Client: Which surface of the target does this minibinder cover?

Consultant: It lies along a helix and reaches onto a neighbouring strand and loops. The target is a YCII-related domain-containing protein from Hypocreales. Every structure and outcome here is computed, and none is measured.

Client: Here is the target: MDSEWLVIIQDRKDAGEKRTTSLNGHLAGMAKDPKDLWVLGGYCVAEHGKGNDTKLTGSALIARAPSKDIVEARIKNDSFYKDGVWDPETLMILPYVSTIRQPL

And the 90-residue starting binder: MLALKQLAIGLINAPKDEAEDVGKLARRQLPYIPSEKDREILKDVIKYALKYSKEAKKGRLSKKAKKELLKVIAKYDPKLAKQVKKHVLN

This is the structural model for those sequences.
């Protein structure tokens, strides 16, 4: 019985170049995750409309998992968490129920 | 395009044994890229990154292969290619 979990986490203020240097570990981990784990994934930005100059500020995801603990363990094992891209003090993992999902 | 820049960097720098999986992840993100130009860039980067990864002898793309991928990007978006270059060469 899988439930949905809303994950919000901000980048550390002092992350600097770490989001780029840790990027391959982050992508490889997500590529190896079970296909059905991440039902939504994305990144937060300081402001829209900046194209390739946009500043990334964090991440937002929705996971499907049997428990919060599984989601938390996966987030803490991510390269962005381990390498100091994500600010642990800002991590939110909220029980979530989707009501609207539009296809693209 | 921010997601495009990071995907391009990740695809170009991916180890050979991760290239196919990173390519599949990147392909799943295509519908979420609103610009047709940016989608075409990503399709080409996936295609050629996977092609060149099969030829890689040291487990990563050669400098020559990375330069070819940067040319693929520059055909559509020279500014993006310049930004990606900073993270894939050297």
């Amino acid at each position: 019985m899988d439930s949905e979990w809303l994950v919000i986490i901000q980048d550390r203020k002092d992350a600097g170049e770490k989001r780029t240097t840790s990027l391959n570990g982050h992508l490889a981990g997500m590529a190896k995750d079970p296909k059905d784990l991440w039902v939504l994934g994305g990144y937060c930005v300081a402001e829209h409309g900046k194209g390739n100059d946009t500043k990334l500020t964090g991440s937002a995801l929705i996971a499907r998992a049997p428990s919060k603990d599984i989601v938390e363990a996966r987030i803490k094992n991510d390269s962005f968490y381990k390498d100091g891209v994500w600010d642990p003090e800002t991590l939110m993992i909220l029980p979530y129920v989707s009501t609207i999902r539009q296809p693209l | 395009m921010l997601a495009l820049k990071q995907l391009a960097i990740g695809l170009i720098n991916a180890p050979k044994d991760e290239a196919e999986d990173v390519g599949k992840l990147a392909r799943r993100q295509l519908p979420y890229i609103p610009s047709e130009k940016d989608r075409e860039i990503l399709k080409d980067v996936i295609k050629y990154a996977l092609k060149y990864s099969k030829e890689a002898k040291k487990g990563r793309l050669s400098k020559k292969a990375k330069k070819e991928l940067l040319k693929v990007i520059a055909k559509y978006d020279p500014k993006l290619a310049k930004q990606v270059k900073k993270h894939v060469l050297n």

How do they meet?

Consultant: The binder's first helix rests against target Leu23, Asn24 and Tyr43, its second against the target stretch from Leu27 to Ala31, and its fifth against target Thr20 and Asn52.

Client: What does the substitution Leu7 to Phe do in the binder's first helix?

Consultant: The variant ranks better and becomes the running best. Leu7 has no lasting contact, whereas Phe7 packs against target Leu27, probably because the larger ring reaches that hydrophobic side chain. Binder Glu18 also gains a hydrogen bond to target Asn24.

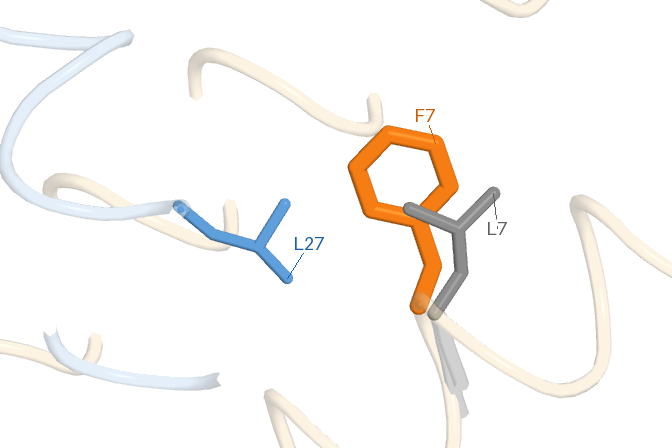
Leu7 to Phe beside target Leu27, with the old side chain gray, the new one orange and the target blue. These views use one predicted model apiece and draw its polar contacts as dashes; the text goes by what most predictions agree on, which may be fewer bonds.

Client: And Leu2 to Arg in the first helix, with Arg28 to Ala in the second?

Consultant: That pair ranks worse and is dropped. Leu2 lies against target Tyr43 and Thr54 and makes a backbone hydrogen bond to Tyr43, which Arg2 only grazes. Ala28 loses faint contacts with target Met30, Ala31 and Lys35. Losing leucine's nonpolar packing may be the cost, but neither substitution is isolated.

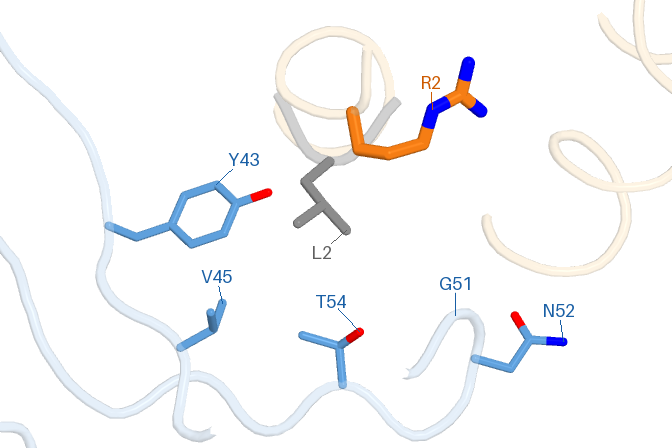
Leu2 to Arg near target Tyr43, Asn52 and Thr54.

Client: What about Glu68 to Lys, in the fourth helix?

Consultant: It is predicted to bind more weakly, so Glu68 stays. Neither side chain holds a target contact. Binder Leu89 comes away from target Thr21, but the contacts don't explain how the charge reversal acts.

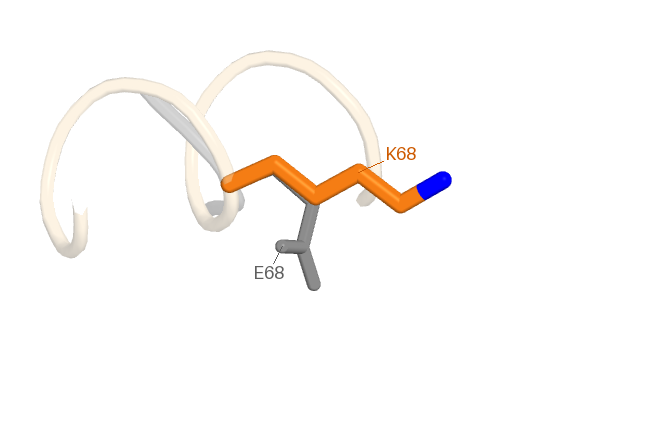
Glu68 to Lys, with no target residue close enough to draw.

Client: Suppose Leu2 to Val, Arg28 to Lys, Gln83 to Asn and Leu89 to Thr come together.

Consultant: The ranking is about level, and the running best stands. Val2 trades target Tyr43 for Leu56, while Lys28 and the loop residue Thr89 lose touch with the target. In the fifth helix, Asn83 adds a hydrogen bond to the backbone of target Asn52. Gains and losses may cancel.

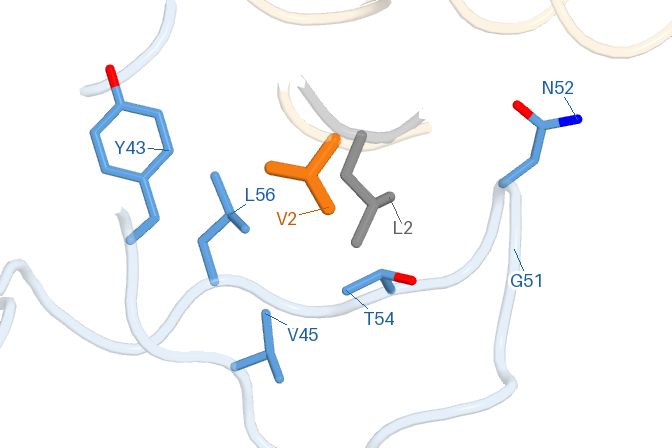
Leu2 to Val among target Tyr43, Thr54 and Leu56.

Client: How does Gln6 to Asn fare in the first helix?

Consultant: It ranks far worse and is discarded. Gln6 spans target Leu23 and Tyr43, but Asn6 reaches only Leu23. The amide is retained on a chain one carbon shorter, which suggests that length matters here.

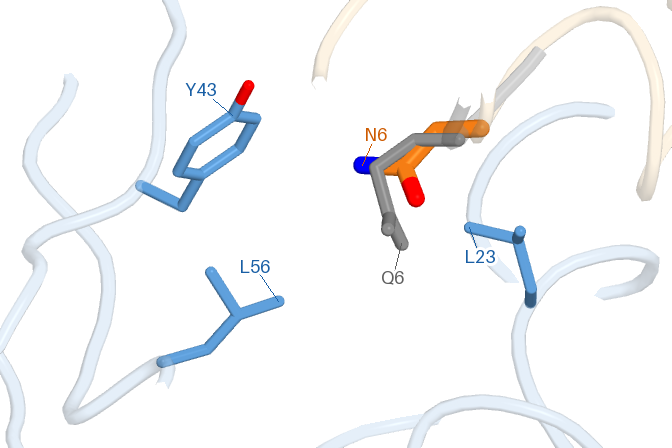
Gln6 to Asn with target Leu23, Tyr43 and Leu56.

Client: What of Lys37 to Ile in the third helix, plus His87 to Lys in the fifth?

Consultant: This variant is predicted to bind more tightly, and both substitutions carry forward. Lys87 still rests on target Thr20 but exchanges histidine's hydrogen bond there for a salt bridge with target Glu17. Binder position 37 has no stable contact either way. The charge pairing is a plausible cause, though it is not tested alone.

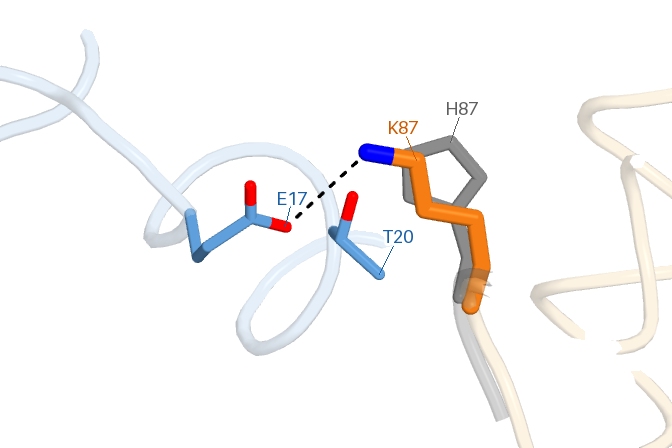
His87 to Lys beside target Glu17 and Thr20.

Client: And Gly59 to Glu, in a binder loop?

Consultant: Predicted binding is essentially unchanged, so Gly59 remains. Neither residue engages the target, and the contacts that binder Leu2 and Ala3 gain with target Thr54 and Tyr43 bring no evident benefit.

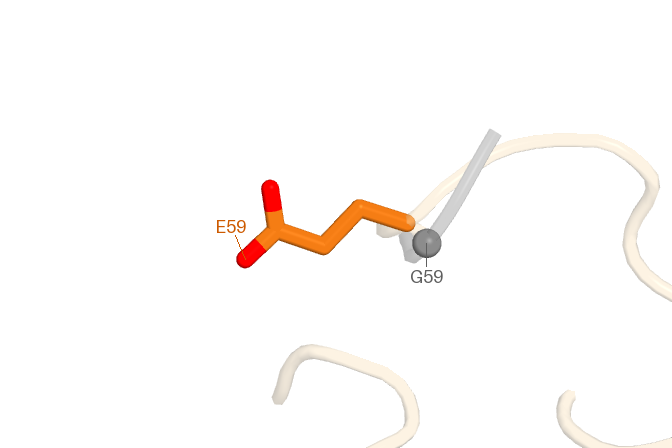
Gly59 to Glu, with no target residue within drawing range.

Client: What happens with Ala3 to Ser, Gln6 to Asn, Ala14 to Met and Asp21 to Ser?

Consultant: The variant ranks far worse and is set aside. It cannot be placed reliably on the target, so its contacts are unknown. Beforehand, the alanines only brush the target, Gln6 spans target Leu23 and Tyr43, and Asp21 forms a salt bridge with target Lys32. Asn6 is harmful alone and probably contributes, but the others may too.

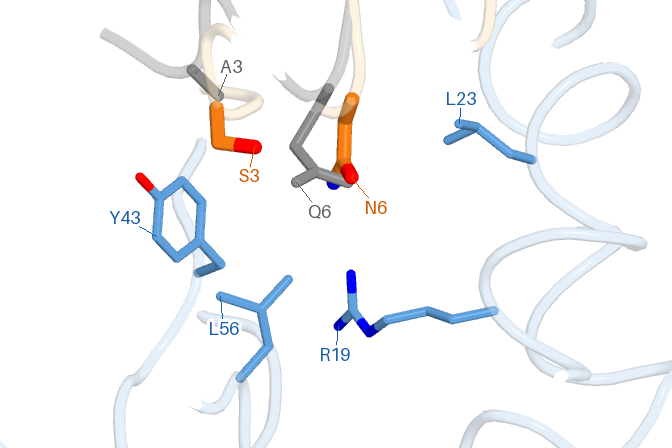
Gln6 to Asn and Ala3 to Ser near target Arg19, Leu23, Tyr43 and Leu56.

Client: What does the reversal, Phe7 to Leu, give?

Consultant: Much weaker predicted binding, so Phe7 is kept. Leucine merely skims target Leu27, and binder Gln6, Glu18 and Asp21 lose interactions with target Tyr43, Asn24 and Ala28 respectively, although other contacts appear. The ring seems to help seat both of the first two helices.

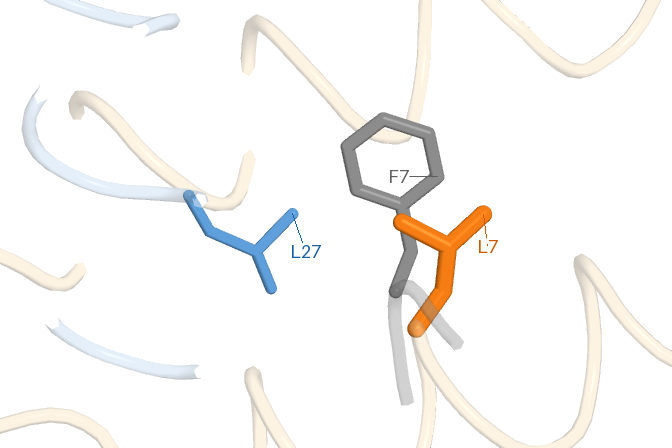
Phe7 to Leu next to target Leu27.

Client: How about Ile9 to Pro in the first helix and Asp21 to Asn in the second?

Consultant: Together they rank far worse, and neither is kept. Ile9 normally sits against target Leu23 and Asp21 pairs with target Lys32, but this variant has no trustworthy bound arrangement. Proline can disrupt a helix and asparagine lacks the charge for a salt bridge, so either could be responsible.

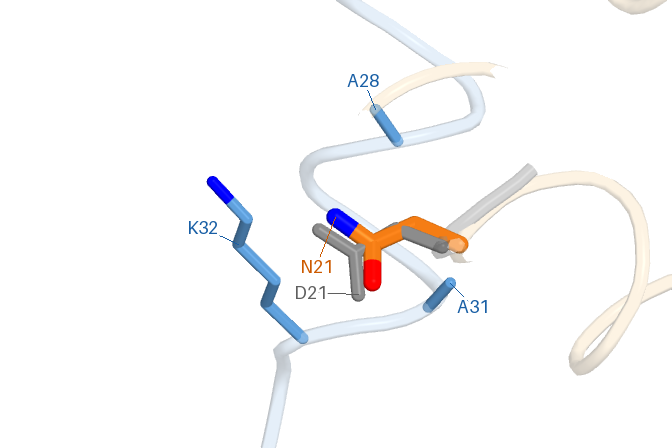
Asp21 to Asn near target Ala28, Ala31 and Lys32.

Client: Take Met1 to Ser, Lys5 to Gln, Glu68 to Lys and Val72 to Ala.

Consultant: That set ranks better and becomes the running best. Where Met1 and Lys5 have no persistent contact, Ser1 brushes target Asn52 and Gln5 hydrogen bonds to its backbone. Binder Leu2 gains target Leu56, and binder Gln83 moves its hydrogen bond from target Asn52 to Asp53. Positions 68 and 72 stay off the interface. Credit cannot be divided, and Lys68 comes along despite ranking worse alone earlier.

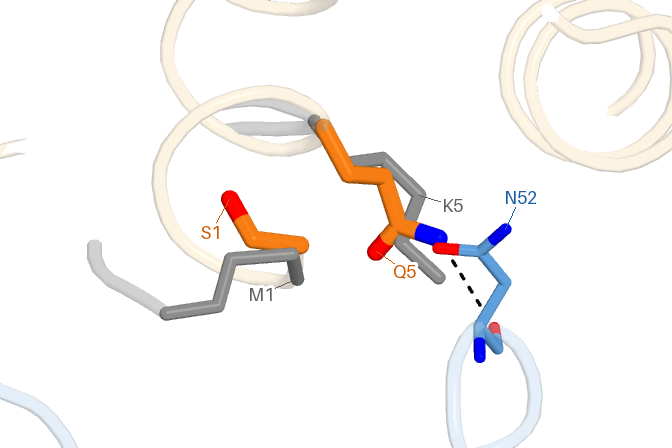
Lys5 to Gln and Met1 to Ser beside target Asn52.

Client: And Gln5 to Met, Ile9 to Glu, Leu25 to Glu and Gln83 to Val?

Consultant: This variant is predicted to bind far more weakly and goes no further. Met5 and Val83 touch target Asn52 but lose the glutamines' hydrogen bonds. Glu9 puts a charge against target Leu23, and Glu25, in the second helix, leaves target Leu27 while bonding to the backbone of target Ala31. Carboxylates on a nonpolar surface are plausibly costly, though the effects are entangled.

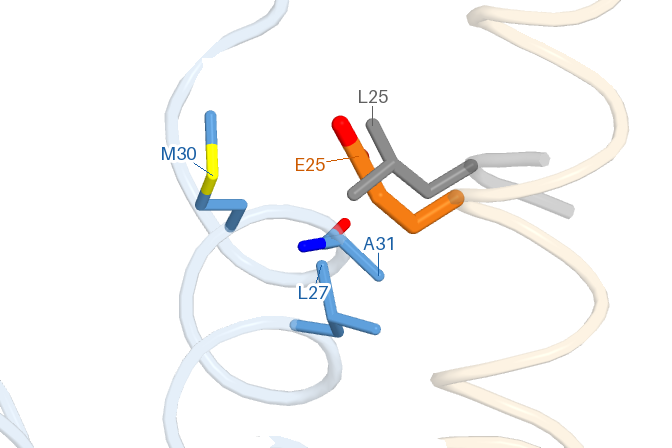
Leu25 to Glu with target Leu27, Met30 and Ala31.

Client: What does Ser1 to Tyr do at the binder's tip?

Consultant: It ranks far worse, leaving Ser1 in place. Serine's light touch on target Asn52 goes, and tyrosine finds no settled partner. Binder Gln5 and Gln83 lose their hydrogen bonds to target Asn52 and Asp53, while binder Leu2 gains target Tyr43. The bulky ring may shift this end of the binder.

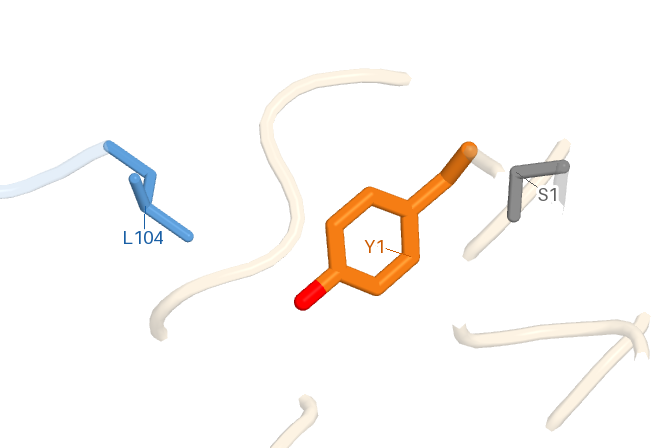
Ser1 to Tyr, shown with target Leu104.

Client: And Glu18 to Phe, in the second helix?

Consultant: Predicted binding weakens, so Glu18 is retained. The ring lies across target Asn24, Gly25 and Ala28 but cannot make glutamate's hydrogen bond to Asn24. Broader packing apparently fails to replace that polar interaction.

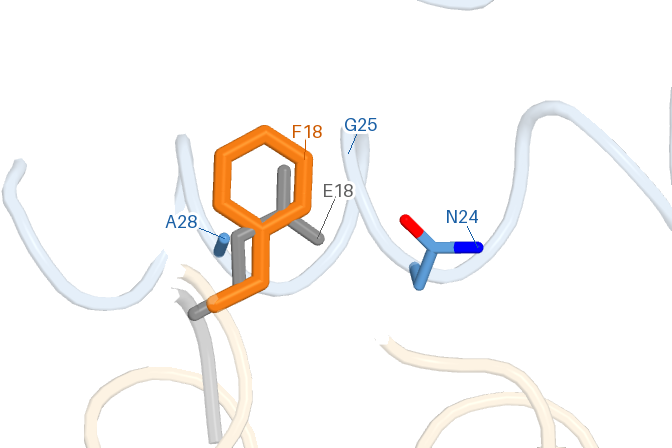
Glu18 to Phe against target Asn24, Gly25 and Ala28.

Client: What about Gln6 to Ala?

Consultant: It ranks far worse and is not adopted. Ala6 keeps target Tyr43 but loses Leu23, the opposite of Asn6, and binder Gln5 loses its hydrogen bond. Both shorter residues support the idea that this position needs to bridge that target pair.

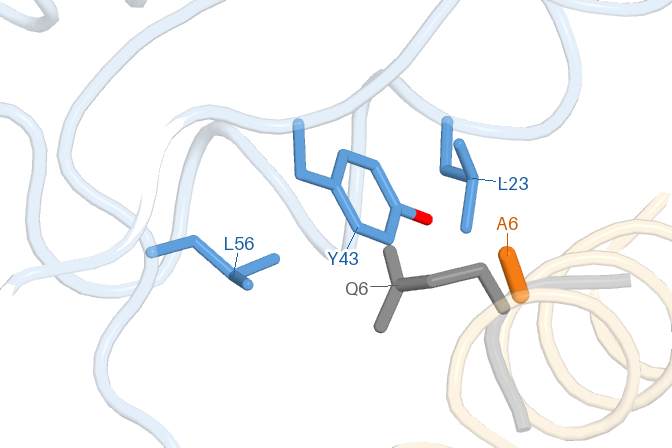
Gln6 to Ala near target Leu23, Tyr43 and Leu56.

Client: How do Ile9 to Val and Lys87 to Glu fare together?

Consultant: They rank worse, and the running best holds. Val9 still meets target Leu23. Glu87 hydrogen bonds to target Thr20 but forfeits the salt bridge with target Glu17, and binder Gln5 and Gln83 lose their hydrogen bonds. Like charges may repel, though the smaller valine could also contribute.

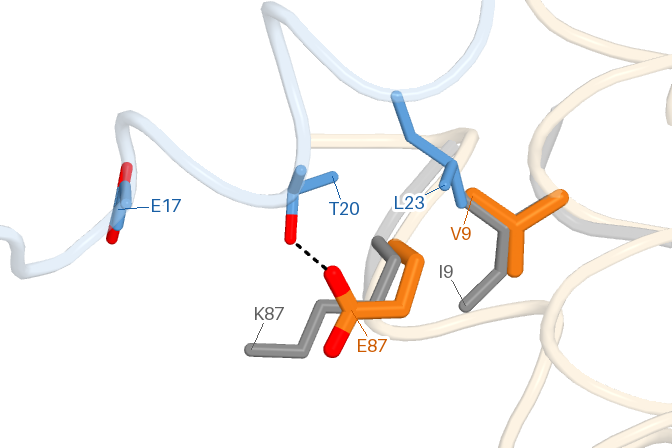
Lys87 to Glu and Ile9 to Val with target Glu17, Thr20 and Leu23.

Client: And Gln83 to Met, in the fifth helix?

Consultant: It is predicted to bind more tightly and is kept. Met83 stays against target Asn52 while giving up the hydrogen bond to target Asp53. A flexible nonpolar chain may be easier to bury there, but the contacts alone don't account for the gain.

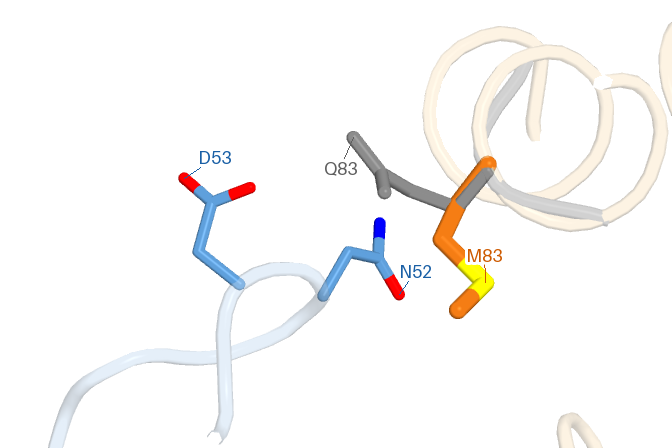
Gln83 to Met beside target Asn52 and Asp53.

Client: Which design is best overall?

Consultant: That last variant, which ranks far better than the start and has a confidently predicted interface. It carries Met1 to Ser, Lys5 to Gln, Leu7 to Phe, Lys37 to Ile, Glu68 to Lys, Val72 to Ala, Gln83 to Met and His87 to Lys.

Its sequence is: SLALQQFAIGLINAPKDEAEDVGKLARRQLPYIPSEIDREILKDVIKYALKYSKEAKKGRLSKKAKKKLLKAIAKYDPKLAKMVKKKVLN

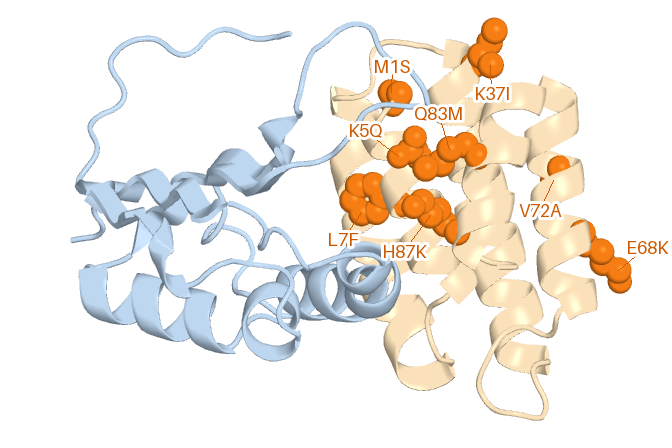
The whole final complex, with the target pale blue, the binder pale orange and side chains that differ from the start as orange spheres.

Client: So what does this target want from a binder?

Consultant: The predictions favor hydrophobic cover for the target helix: Phe7 on target Leu27, with binder Val22 and Leu25 alongside, and Ile9 on target Leu23. Binder Leu2 covers target Tyr43 and Leu56, and Gln6 has the length to join target Leu23 and Tyr43. Around these, they favor Glu18 hydrogen bonding to target Asn24, Met83 against target Asn52, and complementary charges, with Asp21 facing target Lys32 and Lys87 facing target Glu17. Of these, Gln6, Phe7, Glu18 and Met83 have support from single substitutions.

The predictions argue against shortening binder position 6 or 7, or placing an aromatic ring at 1 or 18. Less certainly, since these come from combined substitutions, they disfavor proline in the first helix, charges at 2, 9 or 25, and removing either salt bridge.